Mutational analysis of a minibinder against a Nitrospira PilZ domain protein

The target was a PilZ domain-containing protein from an unclassified Nitrospira, possibly a single domain of it. Its binding site consisted mainly of strands and loops, with both hydrophobic and charged side chains.

Target sequence: MEVTVEHRKHQRYLVRFKSILSTDGVRLETGLVLDLSLGGCRLMSAIHVAPGIPIEIHIRPDQHSPIYIPSAVVCWIGGSAFGVQFKELPELETTTLTRLLWTLRS

Starting 74-residue minibinder: LARRRKTREDYDRVGELDDRLLAGGDPADLRALAEFFIDMDILARYVYARLAEAGDPELFEKVKAHVERIQREQ

Folding the sequences together gives this model.
Amino acid sequence: MEVTVEHRKHQRYLVRFKSILSTDGVRLETGLVLDLSLGGCRLMSAIHVAPGIPIEIHIRPDQHSPIYIPSAVVCWIGGSAFGVQFKELPELETTTLTRLLWTLRS
Amino acid sequence: LARRRKTREDYDRVGELDDRLLAGGDPADLRALAEFFIDMDILARYVYARLAEAGDPELFEKVKAHVERIQREQ
């Protein structure tokens, strides 16, 4: 997959990373991250979501440390895909995500 | 019913099991994974699809009952 960059507040990279998601912290569902930035991502999953609800995201890139997003909010839904905005990203996870995105910039 | 909030370790474990299923699951592995999901009170909808494709109706119904129980109690 080739990464395409969109210029906004945070650059977005097209990816295909597996993920584990939860809206209640109890029931876990699988998902696929379709694009990723420091501020959010777009996901495809069968998980039931609605705009405005909190969601936990565990991103599992190939050959890279997992990225734990403990606090995010669903912003929009389109079919089986939806977009989220990261709300609280701990310093360690921000560093890990920044390093991952750096590897994708080419 | 003892449902608990999942930890980072639980997320890691589910991811590892998902990797094993994608690498090609044999029927014994599917049964072990389904029983693990039930014991850990984890809902993973993709297990439904794999069990339906494998044609294991007994295990499918067991996982279905588990999921319905979790959904009913939330």
């Amino acid at each position: 997959m080739e990464v395409t960059v969109e210029h906004r507040k945070h650059q977005r990279y097209l990816v295909r990373f597996k993920s584990i998601l939860s809206t209640d912290g109890v029931r876990l569902e699988t998902g696929l991250v379709l694009d990723l930035s420091l501020g959010g991502c777009r996901l495809m999953s069968a998980i039931h979501v609605a705009p405005g609800i909190p969601i936990e995201i565990h991103i599992r890139p190939d050959q890279h440390s997992p990225i734990y997003i403990p606090s995010a909010v669903v912003c929009w839904i389109g079919g089986s895909a939806f977009g989220v905005q990261f709300k609280e990203l701990p310093e360690l996870e921000t560093t890990t995500l920044t390093r991952l995105l750096w590897t994708l910039r080419s | 019913l003892a449902r608990r909030r999942k930890t980072r370790e639980d997320y890691d474990r589910v991811g590892e099991l998902d990797d094993r299923l994608l690498a090609g699951g044999d029927p014994a592995d599917l049964r072990a994974l389904a029983e693990f999901f039930i014991d850990m009170d984890i809902l993973a909808r993709y297990v439904y699809a794999r069990l339906a494709e494998a044609g294991d109706p007994e295990l499918f119904e067991k996982v279905k009952a588990h999921v319905e129980r979790i959904q009913r109690e939330q």

All structures and binding changes were computed from modelled interfaces, not measured.

Initially, the binder's first helix placed Y11 and V14 against target I20 and L28, with R8, D18 and D19 forming salt bridges on either side. The preceding binder loop met target G25 and V26. Each round mutated the best design so far, the incumbent, and was compared with it.

Round 1 combined R3N and V14I. Binder R3, in the opening loop, had rested on target V26, and V14 on I20 and L28. The pair was computed to be favorable and was carried forward. N3 had no stable contact, I14 packed on I20, and binder L43 gained a backbone hydrogen bond to V26, while binder R5 lost its salt bridge to target E56. Isoleucine may have filled the hydrophobic patch better, but neither mutation was tested alone.

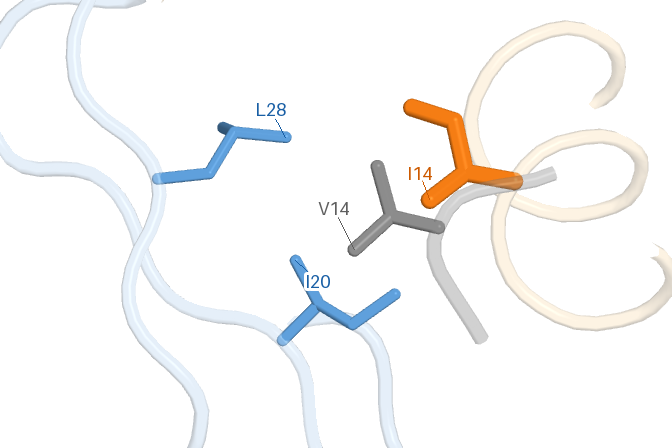
V14I beside target I20 and L28, with the old side chain gray, the new one orange and target residues blue. Throughout, dashed lines are the polar contacts of just the one model drawn; the text counts only contacts that most of the models share.

Round 2 introduced R8I and G15S in helix 1. Binder R8 had lain against target Y68 and paired with E93, while the G15 backbone hydrogen-bonded to target R60. The predicted effect was strongly negative. No reliable pose emerged; losing the salt bridge or crowding the glycine position could have been responsible.

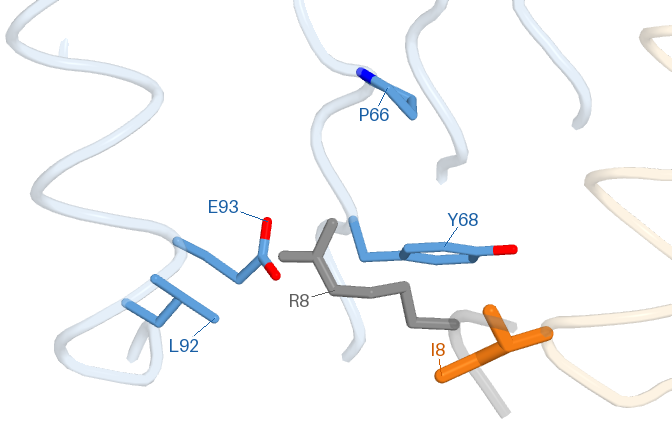
R8I with target P66, Y68, L92 and E93.

Round 3 tested D41N and L43Y in helix 3. Binder D41 had grazed target V26; L43 had packed on V26 and R27 and made backbone hydrogen bonds with V26 and L28. Predicted binding was essentially unchanged, and the incumbent stayed. N41 still grazed V26, and Y43 kept the R27 contact and the backbone bonds, which may explain the tolerance.

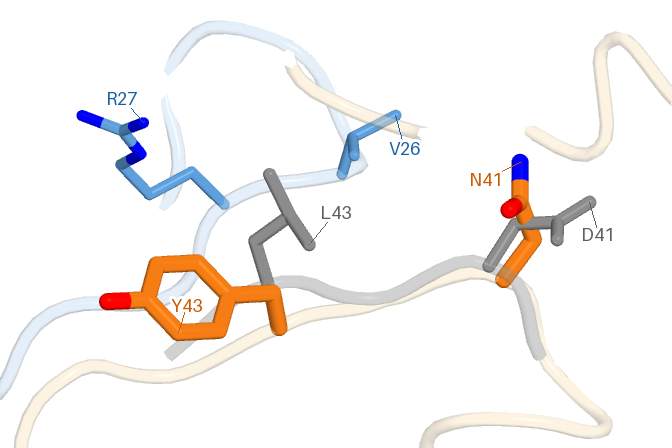
L43Y and D41N near target V26 and R27.

Round 4 paired R8H with Y11R. Binder R8 had engaged target Y68 and E93, while Y11 had contacted I20, L28, H58 and Y68 and hydrogen-bonded to E56. A large predicted loss followed, and the variant could not be placed with confidence. Histidine probably replaced arginine's reach and charge poorly, and a charge at position 11 may have suited the hydrophobic patch badly.

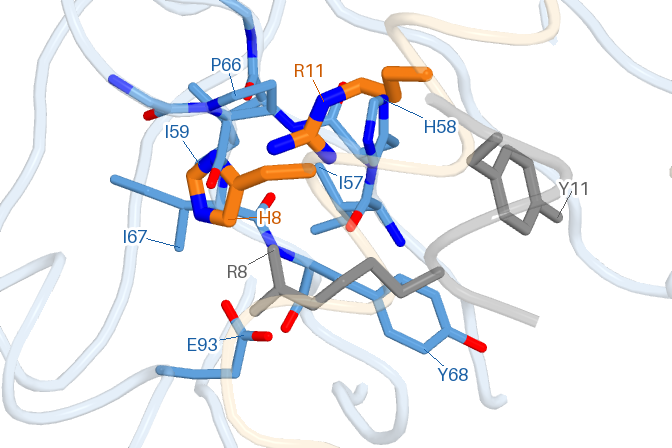
Y11R and R8H, overlaid on the earlier pose, with target residues including H58, R60, Y68 and E93.

Round 5 made E16D and L43Q. Binder E16, in helix 1, had only brushed target R60, whereas L43 had run along V26, R27 and L28. The mutations were predicted to destabilize the complex, and the pose was uncertain. Polar glutamine may have packed less well than leucine or tyrosine, or aspartate may have weakened the helix.

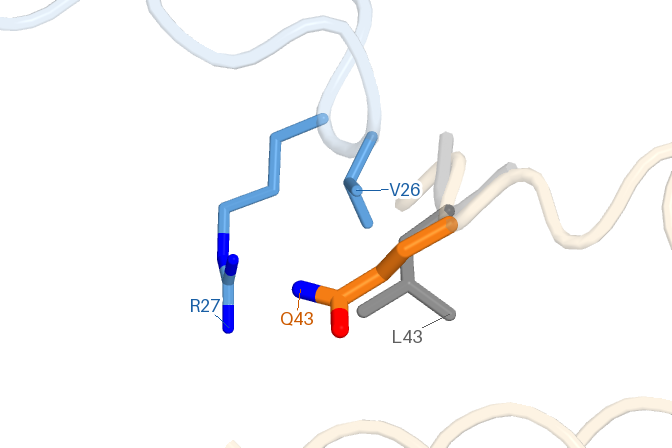
L43Q, superposed on the earlier pose, beside target V26 and R27.

In round 6, Y11L alone replaced the binder ring that sat among target I20, L28, H58 and Y68 and bonded to E56. It was computed to be highly unfavorable, with no dependable pose. Hydrophobicity alone was apparently insufficient, since leucine lacks both the broad aromatic face and the hydroxyl.

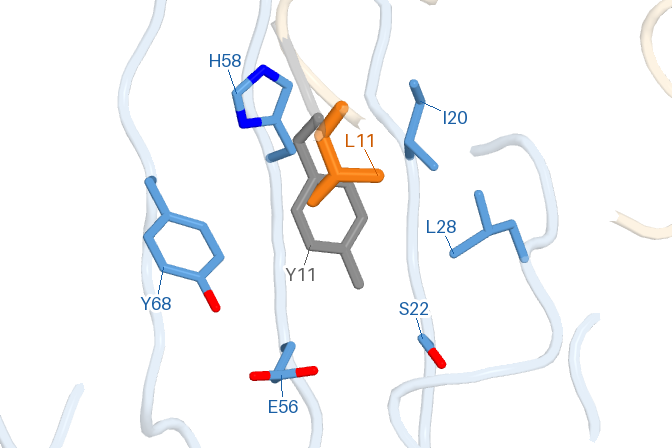
Y11L among target I20, S22, L28, E56, H58 and Y68.

Round 7 combined K6Y and R8L. Binder K6, in the opening loop, had hydrogen-bonded to the target G25 backbone, and R8 had contacted Y68 and E93. The predicted loss was large, and the binding geometry was unresolved. Removing the charge at position 8 was again a plausible cause, although K6Y may have contributed.

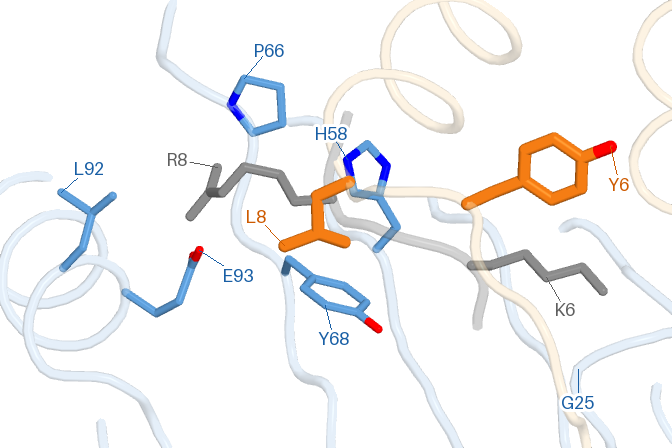
R8L and K6Y, laid onto the earlier pose, with target residues including G25, Y68 and E93.

Round 8 examined K6R, exchanging the binder lysine at the target G25 backbone for another basic residue. The predicted effect was negative. R6 kept the hydrogen bond and added packing on G25, so the contacts did not explain the result.

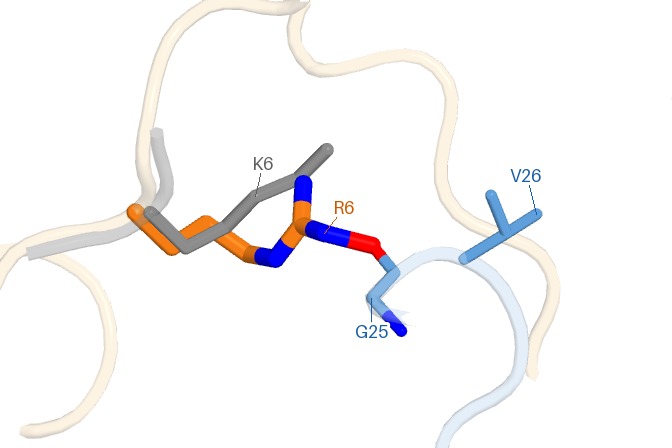
K6R next to target G25 and V26.

Round 9 made R8F alone, at the binder position touching target Y68 and E93. It was predicted to destabilize the complex greatly, and no trustworthy pose was found. Phenylalanine could in principle stack on Y68 but cannot pair with E93, suggesting that arginine's charge mattered.

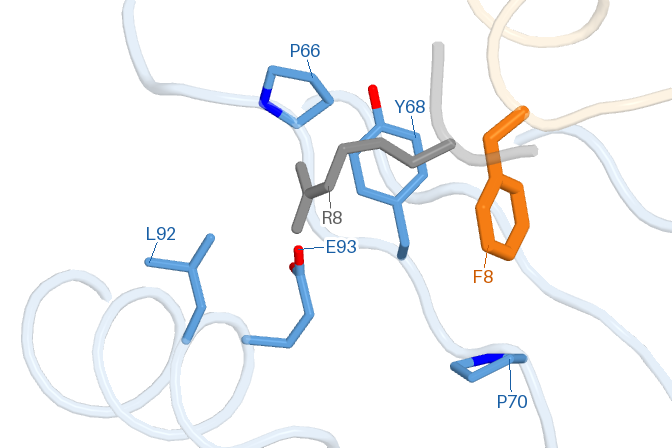
R8F with target P66, Y68, P70, L92 and E93.

Round 10 introduced L22I in helix 1 and Y46V in helix 3. Binder L22 had lightly touched target K18, and Y46 had leaned on T30. The pair was computed to be very unfavorable and left the pose undetermined. Valine may have been too short to reach T30, and both new side chains are beta-branched, which helices tend to disfavor.

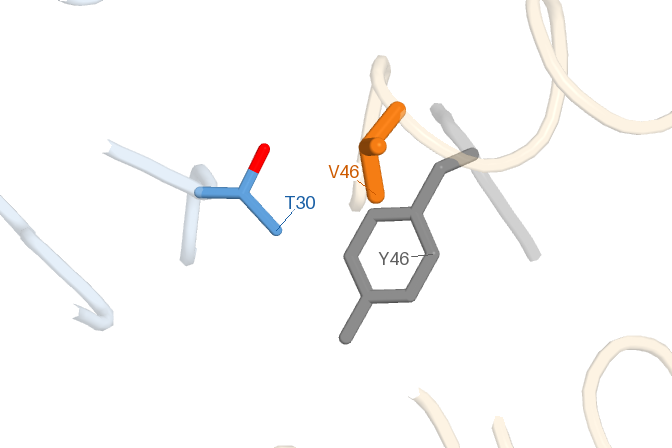
Y46V beside target T30.

Round 11 coupled the reversion N3R with I14N. Binder N3 had lacked a lasting contact, while I14 had sat against target I20. The result was a large predicted loss without a well-defined pose. Because the starting design had accommodated R3, a polar asparagine on the hydrophobic patch was the likelier cause, though it was not isolated.

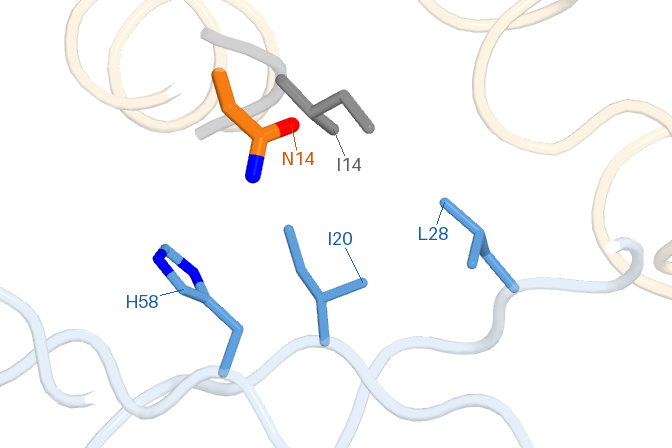
I14N, overlaid on the earlier pose, with target I20, L28 and H58.

Round 12 tested K6P and I42A. Binder K6 had bonded to the target G25 backbone, and I42, in helix 3, had covered L28. The predicted effect was strongly negative, and placement was unreliable. Proline removes the backbone amide hydrogen and alanine gives up hydrophobic bulk; either could have loosened the modelled hold on this target loop.

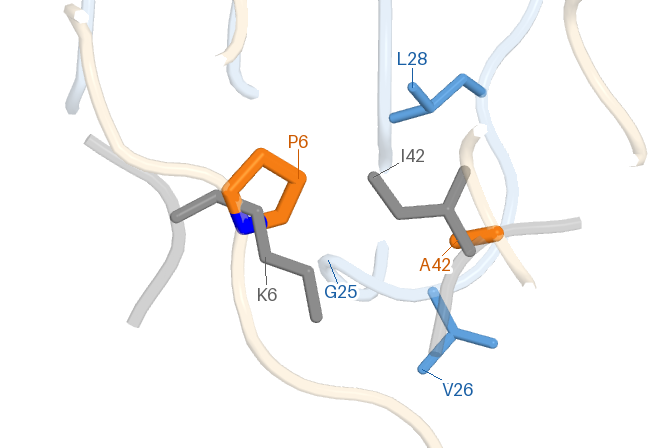
K6P and I42A near target G25, V26 and L28.

Round 13 made I14Y and L43F, where binder I14 had met target I20 and L43 had adjoined V26, R27 and L28. The combination was computed to be unfavorable. Y14 reached I20, L28 and T30, but F43 held no persistent contact, even through its backbone. Since tyrosine had been tolerated at position 43, the bulk of Y14 may have displaced helix 3 from the target loop.

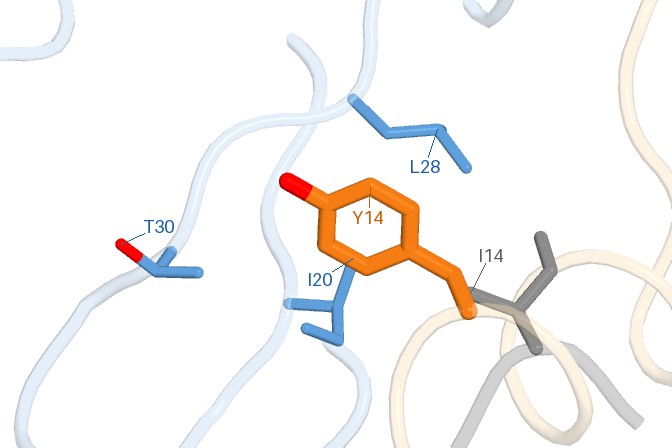
I14Y with target I20, L28 and T30.

Round 14 introduced I38P in the binder loop before helix 3, where isoleucine had made no consistent target contact. The predicted gain was large, and the variant became the incumbent. P38 only skimmed target V26 and R27. Elsewhere, binder R5 regained its E56 salt bridge and bonded to the target D24 backbone, and K6 paired backbone to backbone with G25; binder I42 lost its L28 contact and L43 its hydrogen bond to V26. Proline may have stiffened the loop and reseated the binder, more than adding packing of its own.

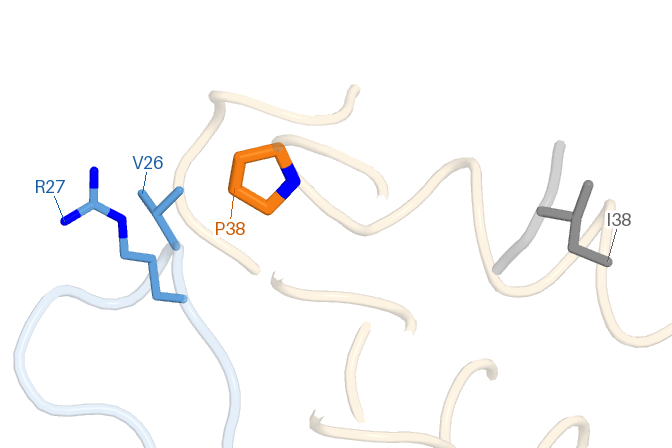
I38P near target V26 and R27, with the old binder laid onto the new pose.

Round 15 combined E16Q and E53D. Binder E16 had grazed target R60, and E53, in helix 3, had hydrogen-bonded to T30. The predicted effect was about neutral, and neither mutation was kept. Q16 still grazed R60, while the shorter D53 scarcely reached T30, suggesting that this hydrogen bond contributed little.

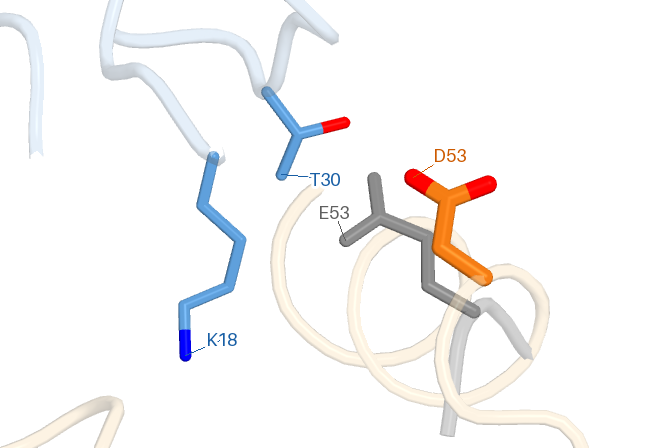
E53D with target K18 and T30.

Round 16 tested M40A at a helix 3 position with no regular target partner. Computed binding hardly changed, and the incumbent was retained. A40 also stayed clear of the target, and the bond from binder E53 to target T30 disappeared without apparent cost.

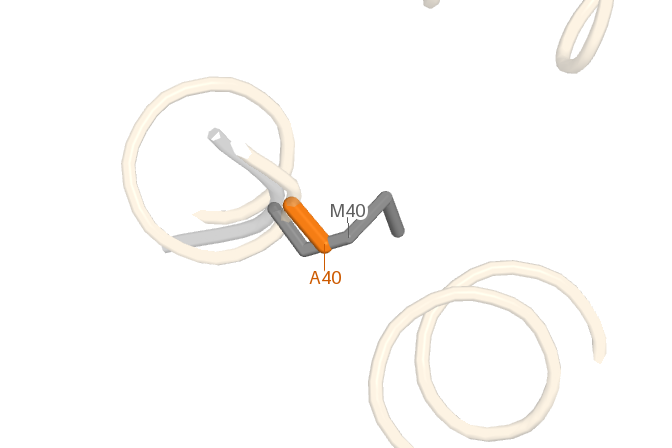
M40A, with no target residue close enough to be drawn.

Round 17 paired D18E in helix 1 with A65P in helix 4. Binder D18 had marginally touched target I20, and A65 had lacked a stable contact. The pair was predicted to stabilize the complex and was adopted. E18 lightly touched target K18 and I20, P65 remained off the interface, and binder E53 lost its bond to T30. The longer glutamate may have approached K18 more easily, but these contacts did not clearly explain the predicted gain or assign it to either mutation.

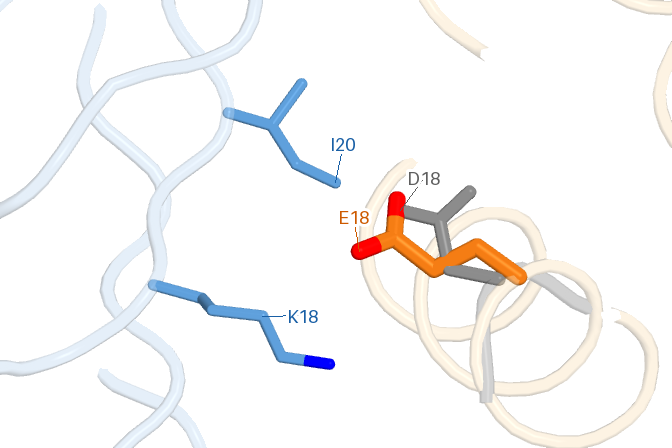
D18E beside target K18 and I20.

The round 17 design was the best overall. It carried R3N, V14I, D18E, I38P and A65P, had a confidently modelled interface, and showed a large predicted gain over the start.

Final sequence: LANRRKTREDYDRIGELEDRLLAGGDPADLRALAEFFPDMDILARYVYARLAEAGDPELFEKVKPHVERIQREQ

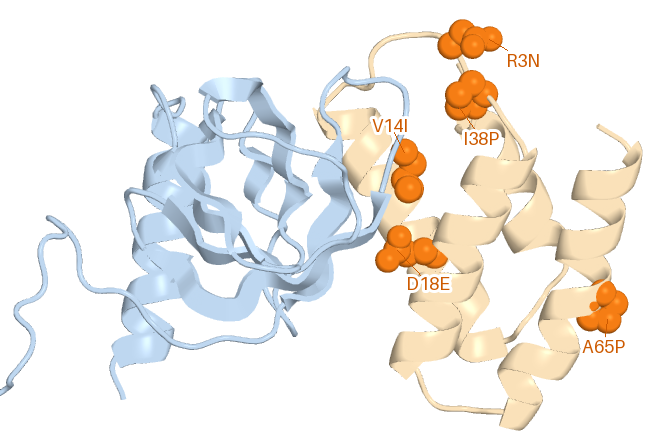
The final complex, with the target pale blue, the binder pale orange and side chains that differ from the start as orange spheres.

Overall, the predictions favored a first helix with arginine at position 8 for target Y68 and E93, and tyrosine at 11 to cover I20, L28 and H58 while bonding to E56. Single mutations supported both choices, as well as lysine over arginine at 6 and proline at 38. Paired mutations suggested a medium-sized aliphatic residue at 14, a large hydrophobic or aromatic one at 43, and tyrosine at 46, which finally lay across target L28, E29 and T30. Binder D19 paired with target K18 and R60, and binder D12, F37 and R50 added contacts, but these were never varied. The predictions argued against removing the charge at 8 or the phenol at 11 and, less directly, against polar or bulky residues at 14, a side chain at 15, and smaller ones at 42 and 46.